# Side-chain choices for an antibody against an ABM domain-containing protein

How does an antibody cover greasy side chains while satisfying the polar groups around them? This site on an ABM domain-containing protein poses that problem: leucine, isoleucine and methionine lie among glutamines on its helical surface, beside strands and loops bearing both kinds of charge.

Target sequence: MTFANVGTLGVKPGHRDEVVAILTRRSTDLDGAGCLSYEVGVSDEHPDTVFVSELWVSAEAHQSSLQLASVQSAIKEAMPLLSGEMGGNRFEVVGSPLRN

Starting antibody Fv: VH: QVQLQQSGPRLVRPSQTLSLTCAISGDSISEPLKAWSWIRQSPSRGLEWLGRTHPFLGGKNDYAVSVKSRITVNPDTSRNQFTLQLNSVTPEDTALYYCARIQLFKLVFDIWGQGTLVTVSS VL: QSALTQPASVSGSPGQSITISCTGTSSYVIKFNPVSWYQQHPDKAPKVLLYEVSKRPSGVSSRFSGSKSGNTASLTISGLQAEDQADYHCSSGKNMLELVFGGGTKLTVL

Modelled complex:
Amino acid sequence: MTFANVGTLGVKPGHRDEVVAILTRRSTDLDGAGCLSYEVGVSDEHPDTVFVSELWVSAEAHQSSLQLASVQSAIKEAMPLLSGEMGGNRFEVVGSPLRN
Amino acid sequence: QVQLQQSGPRLVRPSQTLSLTCAISGDSISEPLKAWSWIRQSPSRGLEWLGRTHPFLGGKNDYAVSVKSRITVNPDTSRNQFTLQLNSVTPEDTALYYCARIQLFKLVFDIWGQGTLVTVSS
Amino acid sequence: QSALTQPASVSGSPGQSITISCTGTSSYVIKFNPVSWYQQHPDKAPKVLLYEVSKRPSGVSSRFSGSKSGNTASLTISGLQAEDQADYHCSSGKNMLELVFGGGTKLTVL
Repeated sequence: MTFANVGTLGVKPGHRDEVVAILTRRSTDLDGAGCLSYEVGVSDEHPDTVFVSELWVSAEAHQSSLQLASVQSAIKEAMPLLSGEMGGNRFEVVGSPLRN
Repeated sequence: QVQLQQSGPRLVRPSQTLSLTCAISGDSISEPLKAWSWIRQSPSRGLEWLGRTHPFLGGKNDYAVSVKSRITVNPDTSRNQFTLQLNSVTPEDTALYYCARIQLFKLVFDIWGQGTLVTVSS
Repeated sequence: QSALTQPASVSGSPGQSITISCTGTSSYVIKFNPVSWYQQHPDKAPKVLLYEVSKRPSGVSSRFSGSKSGNTASLTISGLQAEDQADYHCSSGKNMLELVFGGGTKLTVL
């Protein structure tokens, strides 16, 4: 069952662009890990927040991806720039009007 | 070899503050993929997670809703230790208190302190 | 209220296999999160037996195995031994930030 992880990461003031740069690095090992989409977003109304929207072939694929070298490297680089505020939700995808 | 060593008073009077210390050896409190927690155990509630500190993640602390108004977990990175302060204790806070290391994304408490039985009574 | 339910007690004879269940009240607790299991002997701190459902740390016997189906995780102990008499606790994520333990299961070896 397709798994969705939609959330927010708080960043320290002035560090949003740096965190976005880390999270948007291209990675070929995410394709092989069952990641279907990974979107990183910003909003002018939330200058200290990075938005993330992820789709995975399964919740297990998402959990396993946390052990990938590219993912751990990005996490270690980003974590000192984060405020510690986090939010979001996880859910099963039950359908799509645009894909099967 | 990683070890967590607990210390602190074992008898606390009602309305006082319960304070415990957990000293870390063989690891650093600032490790990026680890967090440091307090857990307590009583016959009526079993194991109960109280809160954590993650100094590497901006020093953000997270606390269980049940104790959030009374708890503080303080890291001391220079001494490689962290503390529990629980204010305004009652006899219901009598429990065996543990500190534990958590592997952040595996959600596992892989190293535990020896435990400290704290009795709250007059 | 704990979001994880375990039986209060189970028993078995030496050499038998037993299974301890851990059931979540919502998908966030078990279905979407890794599960860990802890063994606790009297007057001792809990010790991790399994993490990420079925992985054993170094030094943990292969007699301990784990699985997950839907909202329920299971710990199976094969070849039951007297030293396995202890309390067993499951744990998982309650949400993105909080962790939760089951109520614990006392295993008696007859």

All structures and outcomes here are computed, not measured. Numbering runs sequentially along each chain. Antibody residues are labelled VH or VL, and unlabelled residues belong to the target. Each candidate is compared with the current lead, initially the starting Fv.

1. What happens to binding with asparagine in place of VL Phe32? Prediction: it probably stays level. In CDR-L1, phenylalanine rests against the target's strand residues Phe3, Phe91 and Glu92 and makes a backbone hydrogen bond to Arg90. Asparagine instead touches Ala59 and hydrogen-bonds to Glu92. Elsewhere, VL Glu52 meets Gln63 and VL Met96 meets Met86, while VH Lys60 leaves Gly84. These shifts may cancel, and the lead is unchanged.

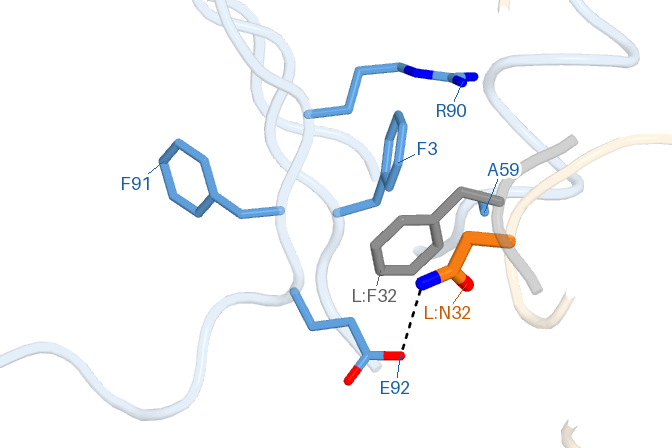
Asparagine (orange) replaces VL Phe32 (gray), with target Phe3, Ala59, Arg90, Phe91 and Glu92 in blue. Only one of the repeated predictions is pictured each time, with dashes for its possible hydrogen bonds; a bond that most other predictions lack is treated as absent in the text.

2. Should histidine in place of VH Leu33 go forward? Prediction: no; it seems to undermine binding severely. This CDR-H1 leucine nestles against the helical residues Gln72, Ile75 and Lys76. The histidine variant has no reliable bound model, but a polar ring plausibly suits that patch less well than a branched hydrocarbon.

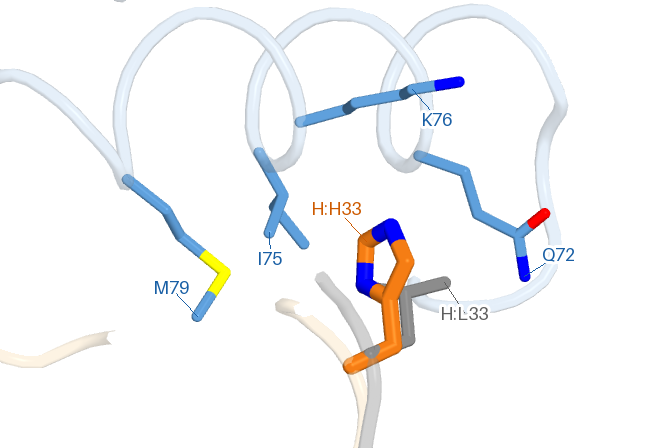
Histidine replaces VH Leu33, shown with target Gln72, Ile75, Lys76 and Met79.

3. Does glutamine in place of VL Pro34 weaken or strengthen the grip? Prediction: it weakens it greatly. Proline lies against Gln63, whereas the variant cannot be placed with confidence. Because proline restricts the backbone, losing it may unsettle CDR-L1.

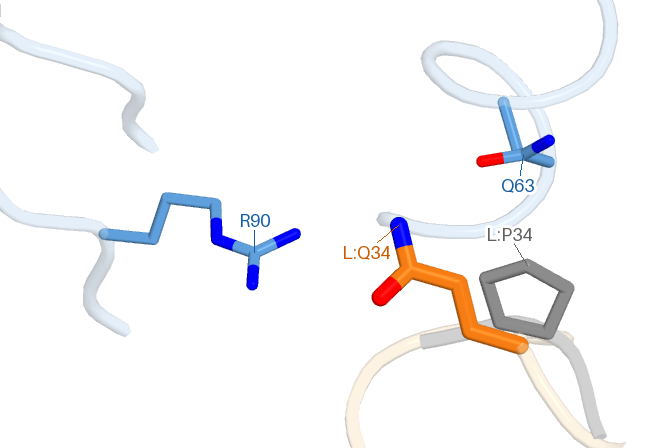
Glutamine replaces VL Pro34, overlaid on the earlier pose with target Gln63 and Arg90.

4. Is leucine in place of VL Met96 a gain, a loss or a wash? Prediction: a wash. This CDR-L3 residue trades contact with Gly88 for contact with Gly87. Either nonpolar side chain seems able to lie along this glycine stretch, and methionine stays.

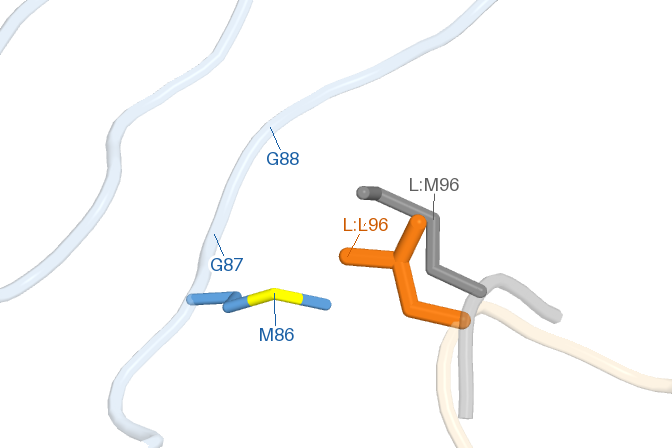
Leucine replaces VL Met96, shown with target Met86, Gly87 and Gly88.

5. What affinity change is expected with leucine in place of VL Pro34? Prediction: a large decrease. Proline touches Gln63, but no dependable arrangement emerges for leucine. Nonpolar character alone apparently cannot stand in for the compact ring.

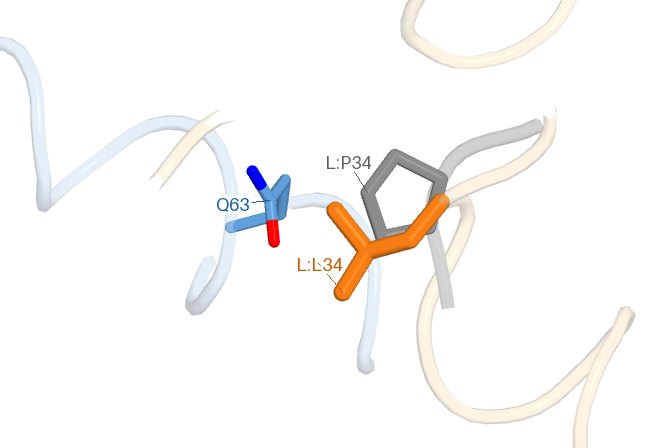
Leucine replaces VL Pro34, overlaid on the earlier pose with target Gln63.

6. Is the Fv likely to gain or lose affinity with glutamine in place of VL Phe32? Prediction: likely to lose a great deal. The ring that covers Phe3 and Phe91 is gone, and the complex becomes uncertain. Glutamine is just one methylene longer than the tolerated asparagine, suggesting that a polar replacement needs precise geometry.

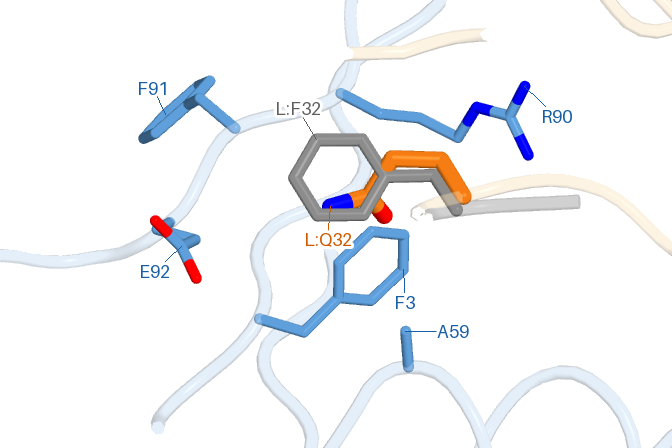
Glutamine replaces VL Phe32, overlaid on the earlier pose with target Phe3, Ala59, Arg90, Phe91 and Glu92.

7. How does binding respond to histidine in place of VL Lys31? Prediction: it probably holds steady. The CDR-L1 lysine forms a salt bridge with Glu92, while histidine hydrogen-bonds to that glutamate and rests against it. The two arrangements seem comparable, and the lead keeps lysine.

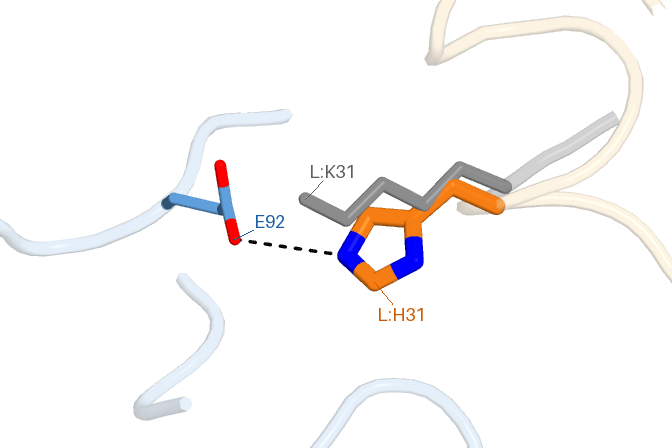
Histidine replaces VL Lys31, shown with target Glu92.

8. Should lysine in place of VL Pro34 enter affinity maturation? Prediction: no; it seems to damage binding badly. A long, charged chain replaces the ring beside Gln63, and no trustworthy pose results. Polar, nonpolar and charged replacements all fare poorly, which points toward proline's shape or backbone constraint.

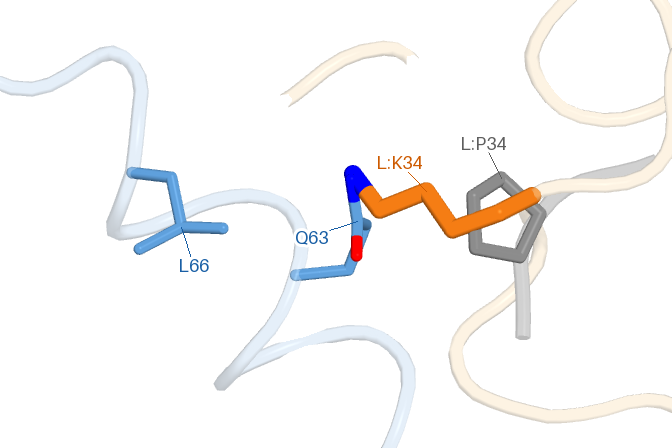
Lysine replaces VL Pro34, overlaid on the earlier pose with target Gln63 and Leu66.

9. Does histidine in place of VL Phe32 loosen or tighten the grip? Prediction: it loosens it sharply. Phenylalanine's fit against Phe3 and Phe91 gives way to an uncertain placement. Histidine is smaller and more polar, so being aromatic appears insufficient here.

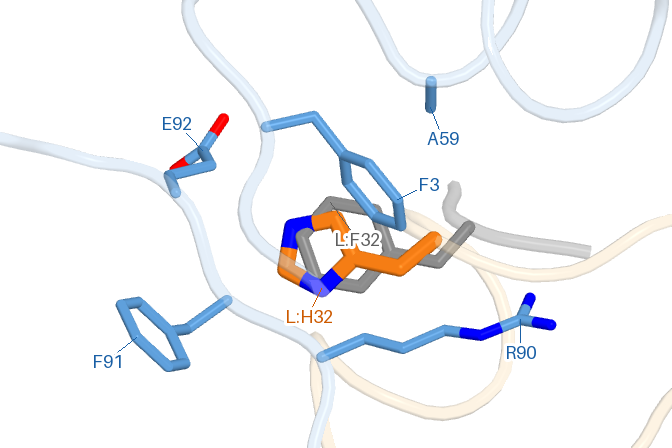
Histidine replaces VL Phe32, shown with target Phe3, Ala59, Arg90, Phe91 and Glu92.

10. Glutamate in place of VL Phe32: gain, loss or wash? Prediction: a heavy loss. The variant has no convincing bound structure. Putting a negative charge where phenylalanine touches Glu92 and two aromatic rings could cause repulsion as well as sacrifice packing.

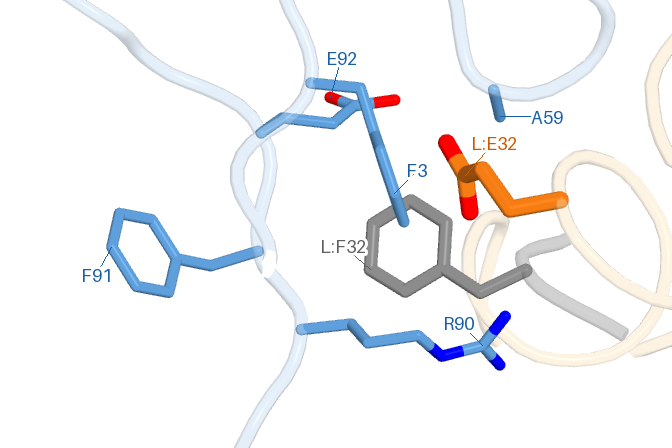
Glutamate replaces VL Phe32, shown with target Phe3, Ala59, Arg90, Phe91 and Glu92.

11. How should affinity change with tyrosine in place of VH Lys60? Prediction: a steep decrease. From CDR-H2, lysine reaches a target loop, touching Gly84 and forming a salt bridge with Glu85. Tyrosine's position is unresolved, so either the lost charge or the added bulk could be responsible.

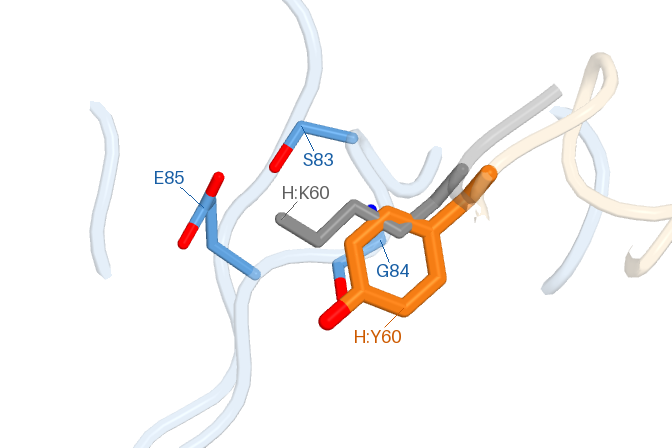
Tyrosine replaces VH Lys60, overlaid on the earlier pose with target Ser83, Gly84 and Glu85.

12. Is affinity likely to rise or fall with leucine in place of VH Phe105? Prediction: likely to rise. Both versions of this CDR-H3 residue make a backbone hydrogen bond to Gln63 and press against Leu66 and Ile75. The unchanged partners do not explain the gain, though leucine may fit the helical surface more comfortably. This candidate becomes the current lead.

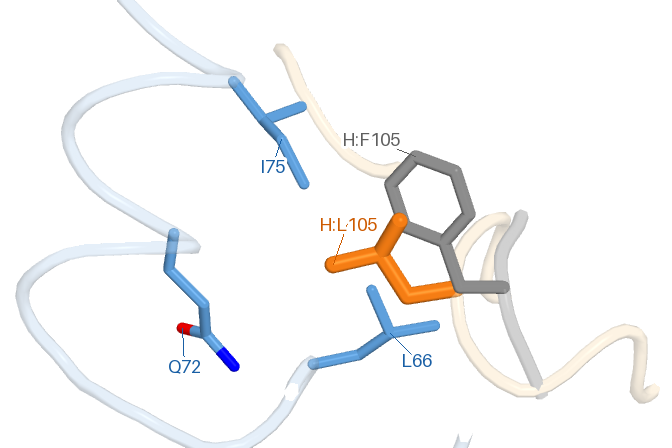
Leucine replaces VH Phe105, shown with target Leu66, Gln72 and Ile75.

13. What happens to binding with lysine in place of VL Glu98? Prediction: it probably improves. Neither side chain at this CDR-L3 position keeps in contact with the target, and VH Lys60 loses its packing against Gly84. The contacts leave the gain unexplained; the charge reversal might act at a distance. The substitution joins the current lead.

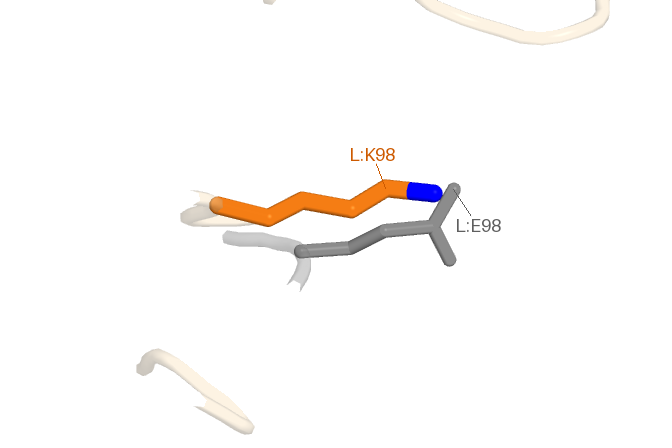
Lysine replaces VL Glu98, with no target residue near enough to draw.

14. Should leucine in place of VL Ile30 go forward? Prediction: optional; binding seems unaffected. Neither isomer consistently reaches the target from this CDR-L1 position. VL Met96 picks up a contact with Met79 without evident benefit, and isoleucine stays.

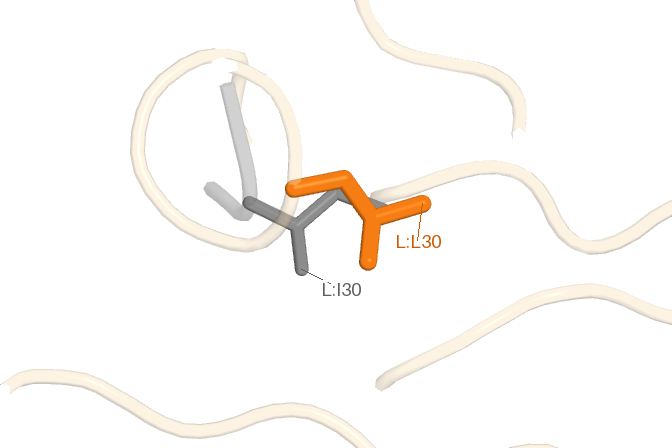
Leucine replaces VL Ile30, with no target residue close enough to show.

15. Does arginine in place of VH Leu107 weaken or strengthen the grip? Prediction: it strengthens it. The CDR-H3 leucine has no lasting target contact, while arginine sits near Arg90, a pairing of like charges that would ordinarily repel. VH Leu57 also regains a contact with Met79 seen in the starting Fv. That may help, but the cause is unclear. Arginine is carried into the current lead.

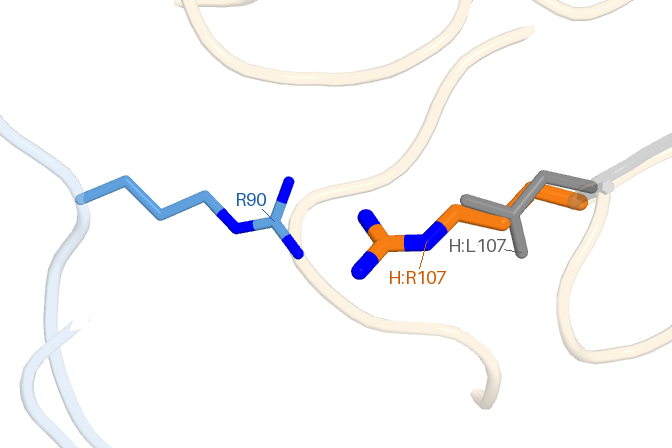
Arginine replaces VH Leu107, shown with target Arg90.

16. Is arginine in place of VH Phe56 a gain, a loss or a wash? Prediction: a loss. The CDR-H2 ring lies against the helical residues Met79 and Pro80, which arginine only grazes. A charged group is probably a poor cover for this nonpolar patch.

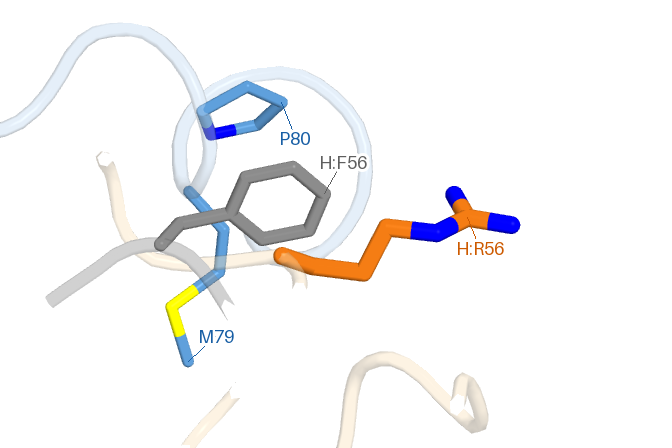
Arginine replaces VH Phe56, shown with target Met79 and Pro80.

17. What affinity change is expected with leucine in place of VH Ile102? Prediction: none to speak of. Neither residue engages the target steadily from this CDR-H3 position, consistent with a neutral exchange. The lead retains isoleucine.

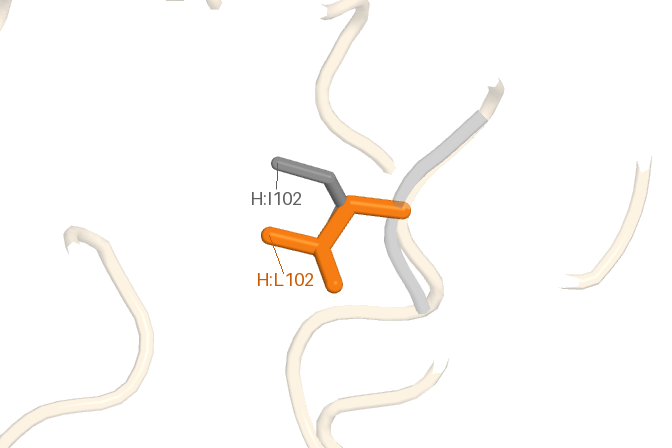
Leucine replaces VH Ile102, with no target residue near enough to draw.

18. Is the Fv likely to gain or lose affinity with methionine in place of VH Phe56? Prediction: likely neither. Methionine preserves the packing against Met79 and Pro80. Set beside arginine, it suggests that nonpolar coverage matters more than aromaticity here. Phenylalanine stays.

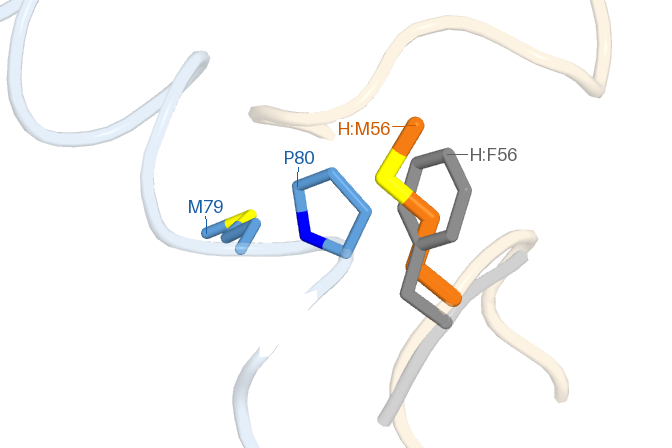
Methionine replaces VH Phe56, shown with target Met79 and Pro80.

The best design in the series is candidate 15, which combines VH Leu105, VH Arg107 and VL Lys98. It is predicted to bind far better than the starting Fv, with a confidently modelled interface.

Final sequence: VH: QVQLQQSGPRLVRPSQTLSLTCAISGDSISEPLKAWSWIRQSPSRGLEWLGRTHPFLGGKNDYAVSVKSRITVNPDTSRNQFTLQLNSVTPEDTALYYCARIQLLKRVFDIWGQGTLVTVSS VL: QSALTQPASVSGSPGQSITISCTGTSSYVIKFNPVSWYQQHPDKAPKVLLYEVSKRPSGVSSRFSGSKSGNTASLTISGLQAEDQADYHCSSGKNMLKLVFGGGTKLTVL

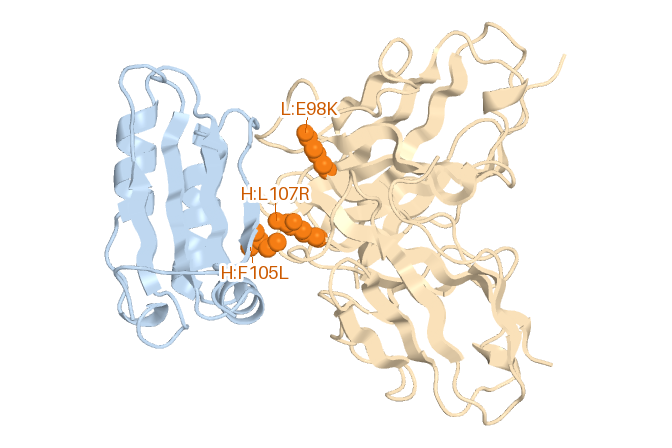
The final complex shows the target in pale blue and the antibody in pale orange, with side chains that differ from the start as orange spheres.

Over the target's helical surface, the predictions favor nonpolar side chains: VH Leu33 against Ile75, leucine over phenylalanine at VH 105 beside Leu66, and phenylalanine or methionine at VH 56 against Met79 and Pro80. VH Pro32, VH His54 and VH Leu57 extend this coverage but are not varied. Near Met86 and the adjoining glycines, VL 96 accepts methionine or leucine.

At the strands, they favor lysine or histidine at VL 31 as a partner for Glu92, and phenylalanine at VL 32, where asparagine is the only tolerated replacement tried. They also favor keeping VL Pro34 and VH Lys60, although neither holds a steady target contact in the final model. VL Lys98 and VH Arg107 are preferred for reasons the contacts leave open.

The choices to avoid, on these predictions, are histidine at VH 33, arginine at VH 56, tyrosine at VH 60, glutamine, histidine or glutamate at VL 32, and glutamine, leucine or lysine at VL 34.